# Designing a minibinder for a DUF559 domain-containing protein

The target is a DUF559 domain-containing protein from Alphaproteobacteria.

Target sequence: MRAPVLTQKRARSLRRAMTPPEAALWLRLRARKPGRSTFRRQHAVGPYILDFYCAALRLAVEIDGSTHLSEDAAAHDARRTAWLNAQGIEVIRIPAVDVLRDADTAAEYIWQVAAARLASRAQIP

Starting binder sequence: DDEEDERFELVAKFEKALKKYKKKKKKKKGKSPASAFLAALLSDSDPDEFARMTWAEFREILEALD

Predicted starting complex, target first:
Amino acid sequence: MRAPVLTQKRARSLRRAMTPPEAALWLRLRARKPGRSTFRRQHAVGPYILDFYCAALRLAVEIDGSTHLSEDAAAHDARRTAWLNAQGIEVIRIPAVDVLRDADTAAEYIWQVAAARLASRAQIP
Amino acid sequence: DDEEDERFELVAKFEKALKKYKKKKKKKKGKSPASAFLAALLSDSDPDEFARMTWAEFREILEALD
Repeated sequence: MRAPVLTQKRARSLRRAMTPPEAALWLRLRARKPGRSTFRRQHAVGPYILDFYCAALRLAVEIDGSTHLSEDAAAHDARRTAWLNAQGIEVIRIPAVDVLRDADTAAEYIWQVAAARLASRAQIP
Repeated sequence: DDEEDERFELVAKFEKALKKYKKKKKKKKGKSPASAFLAALLSDSDPDEFARMTWAEFREILEALD
């Protein structure tokens, strides 16, 4: 028996369009350059959807919109991060306002973290 | 698609306008709504507003800079 087409269509329809800060950052992350790993947008892992994800390095990037979190929202974010870390996924959180102010600097920071993770793996023969 | 390309062009225009605004010093057009938006973005304004900005609002700000 085949999986229902409606289930696959519903999964696709749940994806949202990029916001302005997401688009700004994606322009930098989607660029293919020698020696750089590939990021994906809106990547599902477990119960979560990550803004950007590099599978080769298990590195997630999240654009945060809120700087004033309730105790419940802060606890939820901590649980999300702990779960991702338990899967071996490192999470970079960048405020949306910082991306809008200077997306080049935000992307440069991400690539520095990516390079450090790649270098650590190369030191393990 | 044409809509996604337009959005990337809007981002490029915004970034150019912001770079230009950062380079201006003294008295320039800091009184327009678009200049006020850029000033608020660069200050300690509520960052949640910028995270929830729609593409329609983004376009309106850019058109006001013209």

All structures and binding outcomes here are computed predictions, not measurements.

## Round 1: L41V/D46Q

In the binder, L41 on helix 2 rests against target V97, L100 and R101, while loop residue D46 has no stable partner. Predicted binding is unchanged, so the starting design remains the parent.

V41 keeps L100, R101 and a backbone hydrogen bond to R101, but lets go of V97. Q46 reaches target T67 and V97 just as binder P47 loses them, so the gains and losses may cancel.

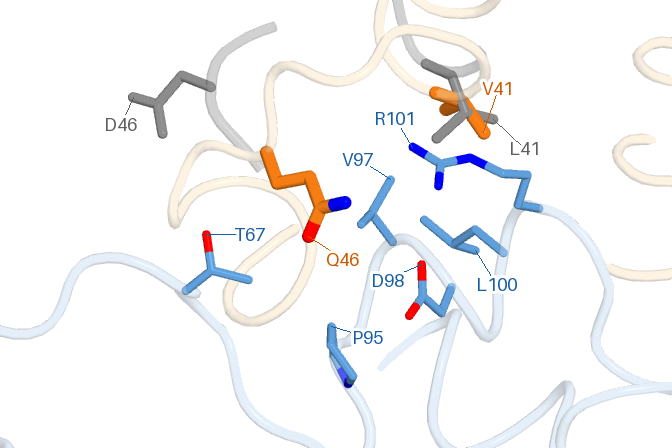
L41V/D46Q near target T67, V97, L100 and R101, with old side chains gray, new ones orange and target residues blue. Dashes in these pictures mark polar contacts in a single prediction; a bond that most other predictions lack is treated as absent in the text.

## Round 2: K16R/D44G/D46Q

Binder K16 on helix 1 and loop residues D44 and D46 all lack steady contact with the target. The variant is predicted to bind more tightly and becomes the parent.

Q46 now hydrogen bonds to the backbone of target D64, A96 and V97, and binder L42 gains a backbone hydrogen bond to target R101. R16 stays out of contact. Since D46Q brought no gain alongside L41V, the context seems to matter, and flexible G44 may help the loop settle.

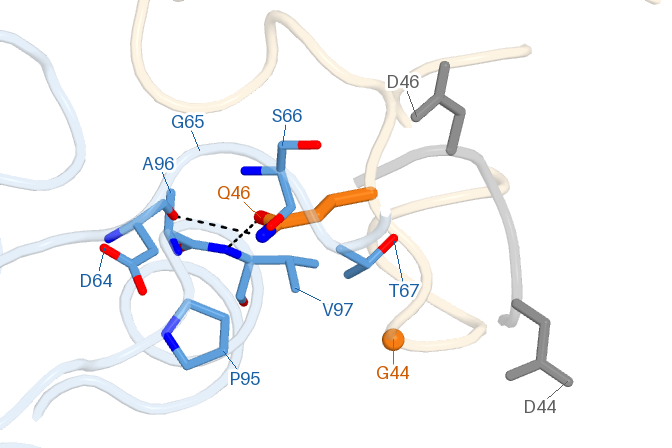
D44G and D46Q beside target D64, G65, A96 and V97.

## Round 3: F8L/V11M/A51K

On binder helix 1, F8 lies against target M18, A23, W26 and L27, and V11 against A24 and L27. A51, on helix 3, skims the target near G65. This combination scores below the parent and is dropped.

L8 keeps the same partners, M11 spreads to target P20, A23 and L100, and K51 hydrogen bonds to the target I63 backbone. Binder F14 loses target L100, however, so the longer side chains may disturb the existing fit.

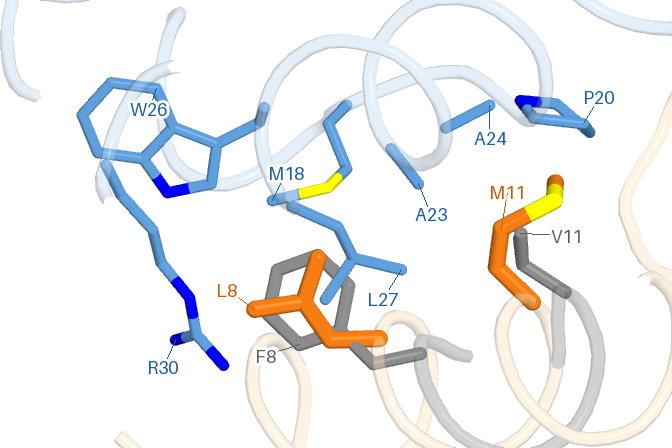
F8L and V11M with target M18, A23, A24, W26 and L27.

## Round 4: A12L/M53V

Binder A12 on helix 1 has no steady partner, and loop residue M53 touches target P20 and L100. The pair is predicted to be harmless, and the parent stays.

L12 picks up target L27. V53 holds only P20, while binder F58 takes over L100. Hydrogen bonds are both gained and lost nearby, which suggests a reshuffle with no net benefit.

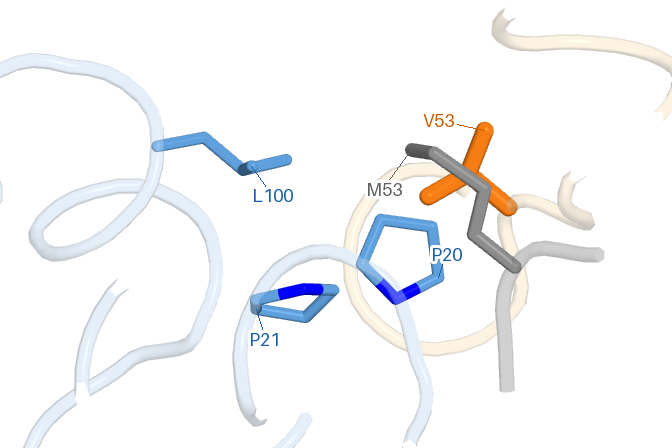
M53V next to target P20 and L100.

## Round 5: L41V/F50I

Binder L41 contacts target L100 and R101, and F50 on helix 3 covers V97 and L100. Predicted binding is improved, and both substitutions are carried forward.

V41 preserves the leucine's contacts, while I50 touches only V97. L41V gave no gain in round 1, which points tentatively to F50I, although the background differs. A compact branched side chain may sit better against V97 than a ring does.

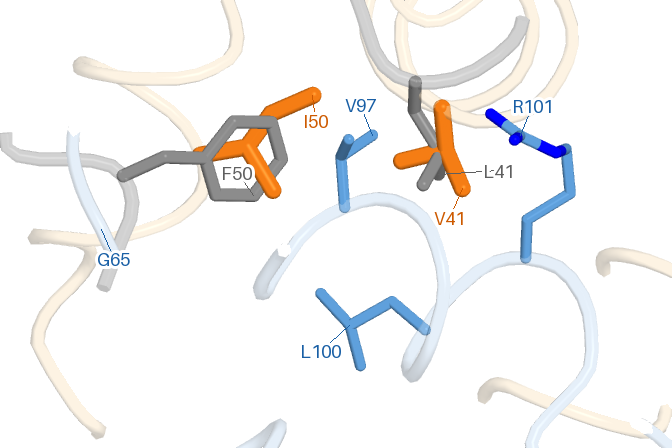
L41V/F50I facing target V97, L100 and R101.

## Round 6: F8L/A12L/F14Y

All three positions lie on binder helix 1. F8 spans target M18, A23, W26, L27 and R30, A12 is free, and F14 meets L100. Predicted binding is about level with the parent, which is retained.

L8 reaches only A23 and L27. L12 adds contact with L27, and Y14 hydrogen bonds to the L100 backbone, possibly making up for the lost ring.

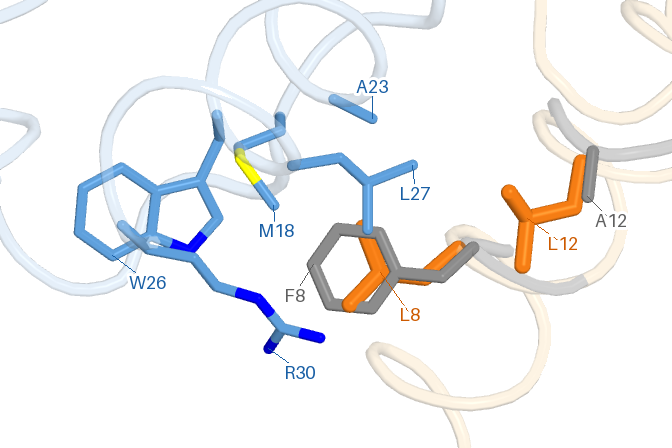
F8L and A12L around target M18, A23, W26, L27 and R30.

## Round 7: R7Q/I50T/E63D

Binder R7 on helix 1 grazes target A17, I50 sits against V97, and E63 on helix 4 makes no steady contact. The variant underperforms in silico and is set aside.

T50 shifts to target A96, and binder A51 loses target G65. Q7 and D63 make little or no contact, so the likeliest cost is a polar threonine replacing the hydrophobic partner of V97.

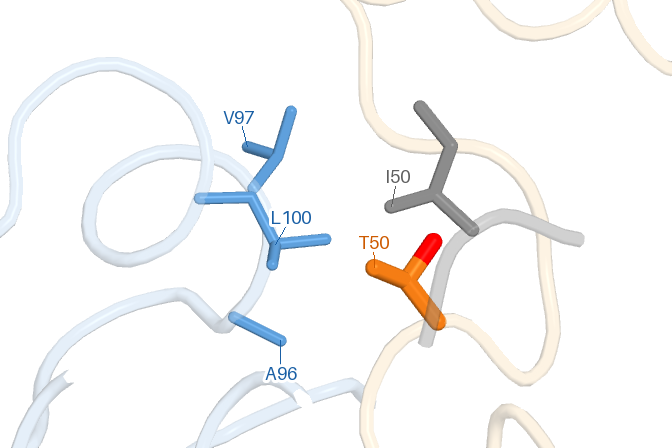
I50T near target A96, V97 and L100.

## Round 8: A40P/F58G

Binder A40 on helix 2 brushes target V97, and F58 on helix 4 leans on P20. Predicted binding is sharply reduced, so neither substitution is kept.

The variant cannot be placed reliably on the target. Proline and glycine both tend to destabilize helices, and G58 also removes a hydrophobic side chain, so either could be responsible.

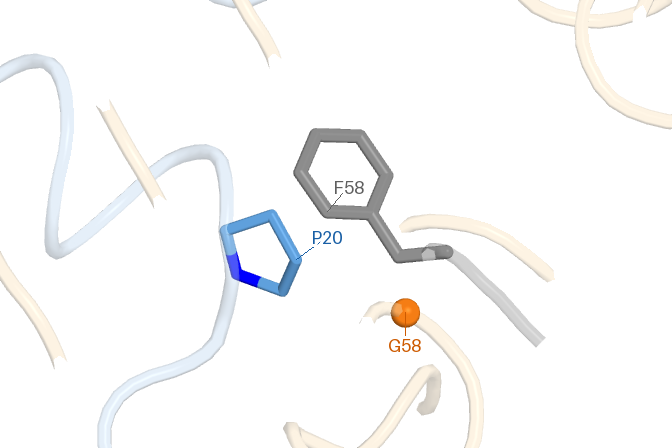
F58G beside target P20.

## Round 9: F8L/E15K/A51M

Binder F8 covers the target patch around W26, E15 on helix 1 forms a salt bridge with R28, and A51 touches G65. These substitutions are predicted to be harmful, and the parent stands.

L8 again loses target M18, W26 and R30. K15 pairs with target D104 instead of R28, and M51 extends to I63, D64 and A96. The new contacts apparently fail to replace the old ones, though the cost cannot be assigned to one position.

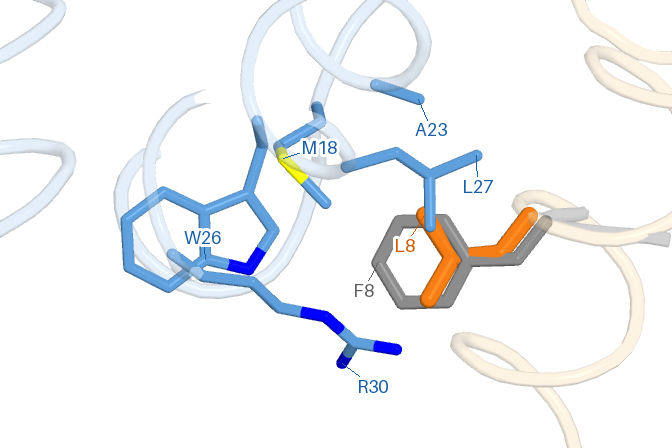
F8L with target M18, A23, W26, L27 and R30.

## Round 10: I50F/F58W

Binder I50 contacts target V97, and F58 contacts P20. The variant is predicted to bind more weakly and is discarded.

F50 moves from V97 to target L100, which W58 also reaches while keeping P20. Two large rings may crowd this spot, consistent with the gain that accompanied F50I in round 5.

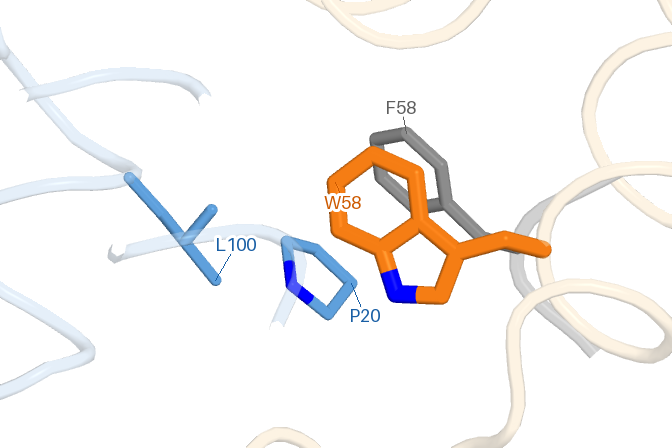
F58W against target P20 and L100.

## Round 11: F14I/D48Q

Binder F14 touches target L100, while D48 on helix 3 hydrogen bonds to S66 and the T67 backbone. The pair scores below the parent and is not adopted.

I14 has no stable contact, and binder L18 loses target R101, suggesting that this stretch of helix 1 needs the ring's reach. Q48 only skims G65 and S66, so the lost hydrogen bonds are another possible cost.

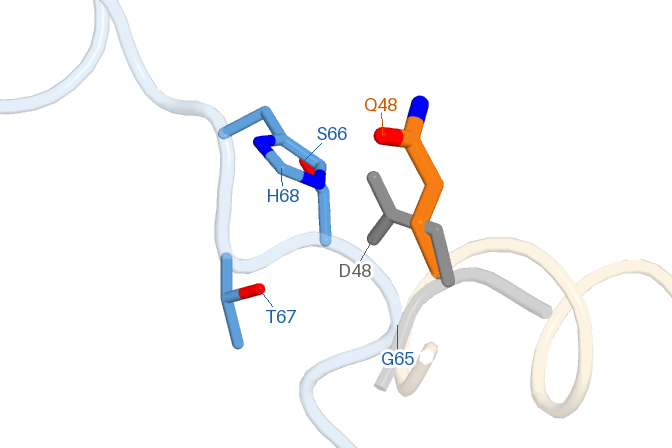
D48Q near target G65, S66 and T67.

## Round 12: R7L/E15Y/I50F

Binder R7 lightly meets target A17, E15 pairs with R28, and I50 rests on V97. The variant scores far below the parent, which stays in place.

Y15 touches target A24 and L100 and hydrogen bonds to the V99 and L100 backbone, but the salt bridge is gone. L7 has no steady partner, and F50 covers V97 and L100. Losing the charge pair may compound a poor fit of the ring at position 50.

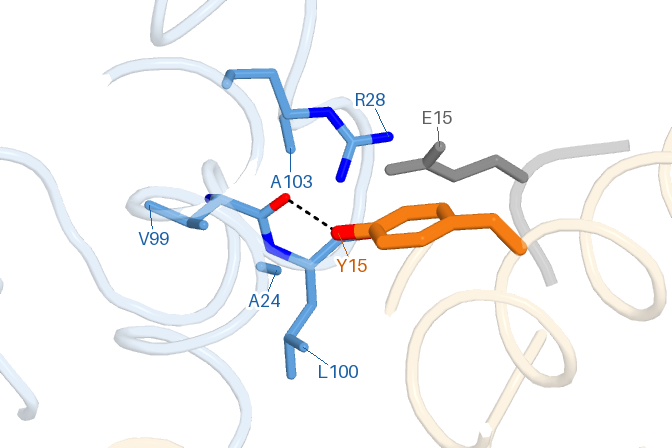
E15Y among target A24, R28, V99 and L100.

## Round 13: V11H/V41I/D48S

Binder V11 sits against target A24 and L27, V41 against L100 and R101, and D48 bonds to S66 and T67. The set is predicted to be very harmful and is dropped.

No dependable binding mode emerges. Position 41 has already accepted both leucine and valine, so a bulky, polar histidine on the hydrophobic patch is a more plausible cause, although S48 may contribute.

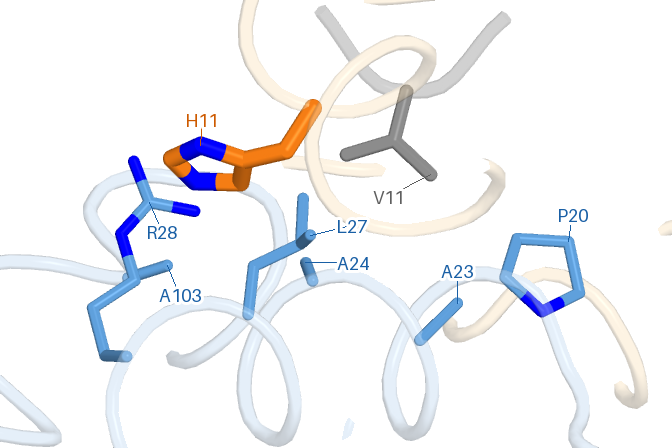
V11H laid onto the parent's pose, near target A23, A24 and L27.

## Round 14: F8L/D48E

Binder F8 fills the patch around target W26, and D48 hydrogen bonds to S66 and T67. Predicted binding is reduced, leaving the parent as it was.

L8 retreats to target A23 and L27, and E48 only grazes T67. F8L has now appeared in three variants with weaker predicted binding and one that breaks even, which suggests that leucine covers this patch less well.

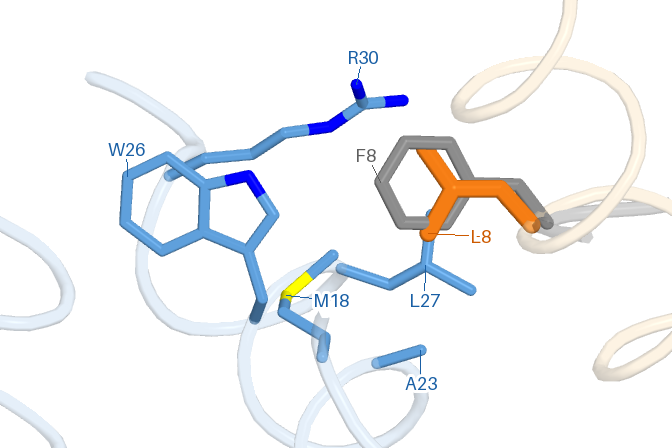
F8L opposite target M18, A23, W26, L27 and R30.

## Round 15: D48L/M53V/F58L

Binder D48 bonds to target S66 and T67, M53 makes faint contact with P20, and F58 lies against P20. The variant outperforms the parent in silico and replaces it.

V53 and L58 both sit against P20, whose nonpolar ring may suit compact aliphatic neighbors. L48 only brushes G65 and S66, so the aspartate's hydrogen bonds are dispensable here, which shifts suspicion in rounds 11 and 14 toward F14I and F8L. M53V gave no gain alongside A12L in round 4, and no single substitution can take the credit.

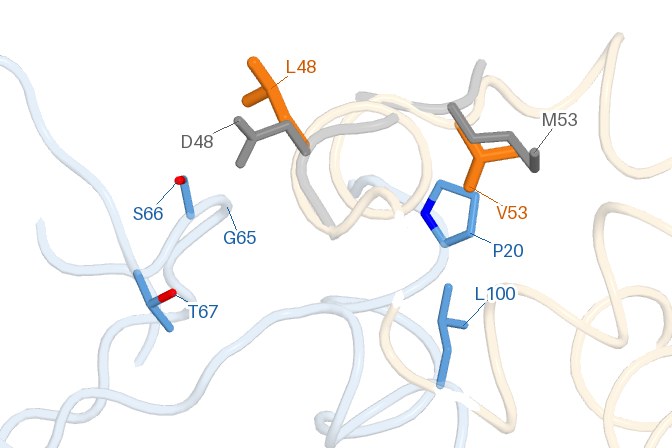
D48L and M53V with target P20, G65, S66 and T67.

## Round 16: E6R/A12L/K28H

Binder E6 and A12 on helix 1 and loop residue K28 have no stable target partners. Predicted binding is unchanged, and the parent is kept.

R6 and H28 remain out of contact. L12 touches target L27, as in rounds 4 and 6, but this contact seems to add little.

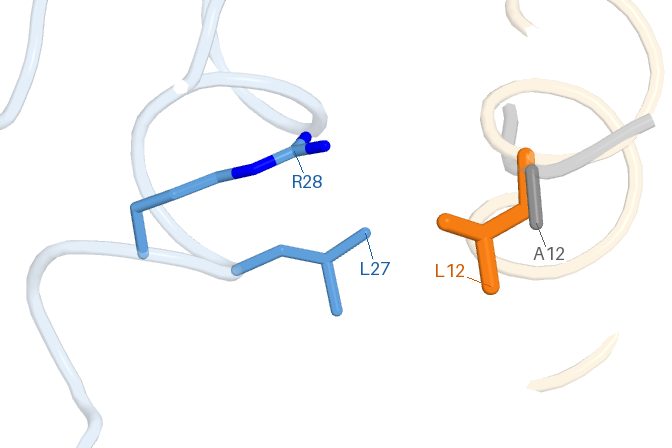
A12L beside target L27 and R28.

## Round 17: F8Q/L18N/A40G

Binder F8 covers the patch around target W26, L18 on helix 1 contacts R101, and A40 is at the fringe of V97. The variant is predicted to bind much more weakly and is not carried forward.

Its position on the target is too uncertain to interpret. Polar amides replace two hydrophobic contact residues, and glycine may loosen helix 2, so several causes are plausible.

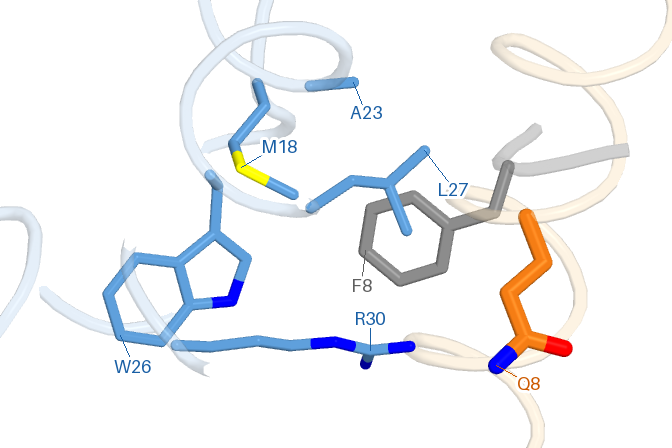
F8Q superimposed on the parent's pose, with target M18, A23, W26, L27 and R30.

## Round 18: E15F/L48K/L58K

Binder E15 pairs with target R28, L48 skims G65 and S66, and L58 rests on P20. The combination underperforms badly in silico, so the parent remains.

The prediction finds no trustworthy arrangement. F15 cannot form the salt bridge, K58 puts a charge at a nonpolar contact, and the added lysines may be repelled by this arginine-rich target.

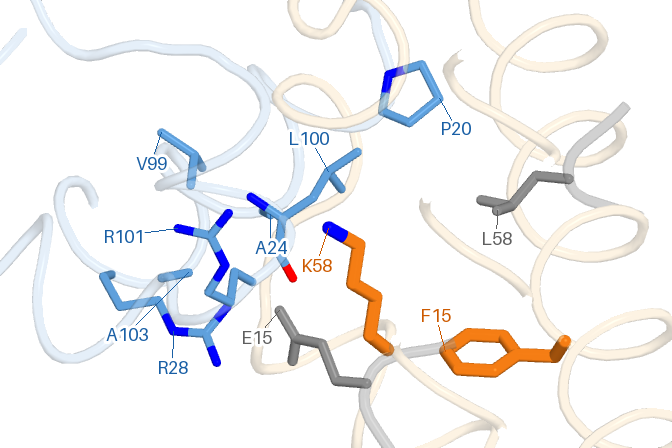
E15F and L58K laid onto the parent's pose, near target P20, A24, R28 and L100.

## The final design

The best design is the round 15 variant, carrying K16R/L41V/D44G/D46Q/D48L/F50I/M53V/F58L. It is predicted to bind much more tightly than the starting design, with a confidently modelled interface.

Final binder sequence: DDEEDERFELVAKFERALKKYKKKKKKKKGKSPASAFLAAVLSGSQPLEIARVTWAELREILEALD

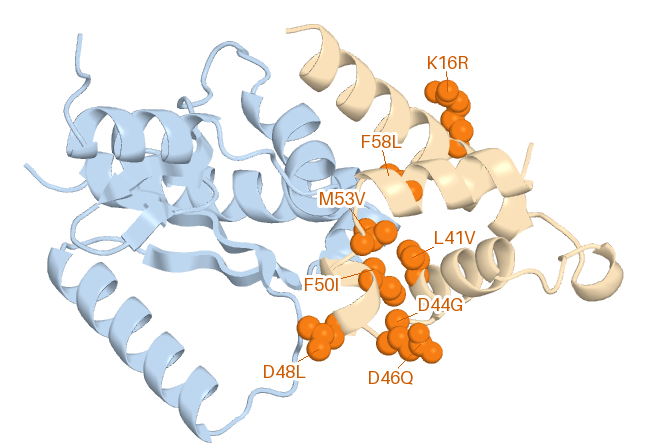
The final complex, with the target pale blue, the binder pale orange and side chains that differ from the start as orange spheres.

## What this target wants from a binder

The predictions favor a largely hydrophobic interface, though every substitution was tested in combination. On binder helix 1, they favor aromatic F8 over target M18, A23, W26, L27 and R30, small nonpolar V11 against A24, a ring at position 14 against L100, and L18 against R101. Acidic binder residues complement target arginines: E15 pairs with R28, and in the final model E4 pairs with R41.

Elsewhere, compact aliphatic residues are favored: binder V41 at target L100 and R101, I50 at V97, A51 at G65, and V53 and L58 at P20. The backbone of binder V41 and L42 hydrogen bonds to target R101. Binder W55, never varied, bonds to the target M18 backbone and covers T19, P20 and A23.

The predictions argue against shrinking binder F8, replacing E15, putting a ring or threonine at position 50, and lengthening A51. They also disfavor polar residues at the hydrophobic contacts, and proline or glycine within the binder's helices.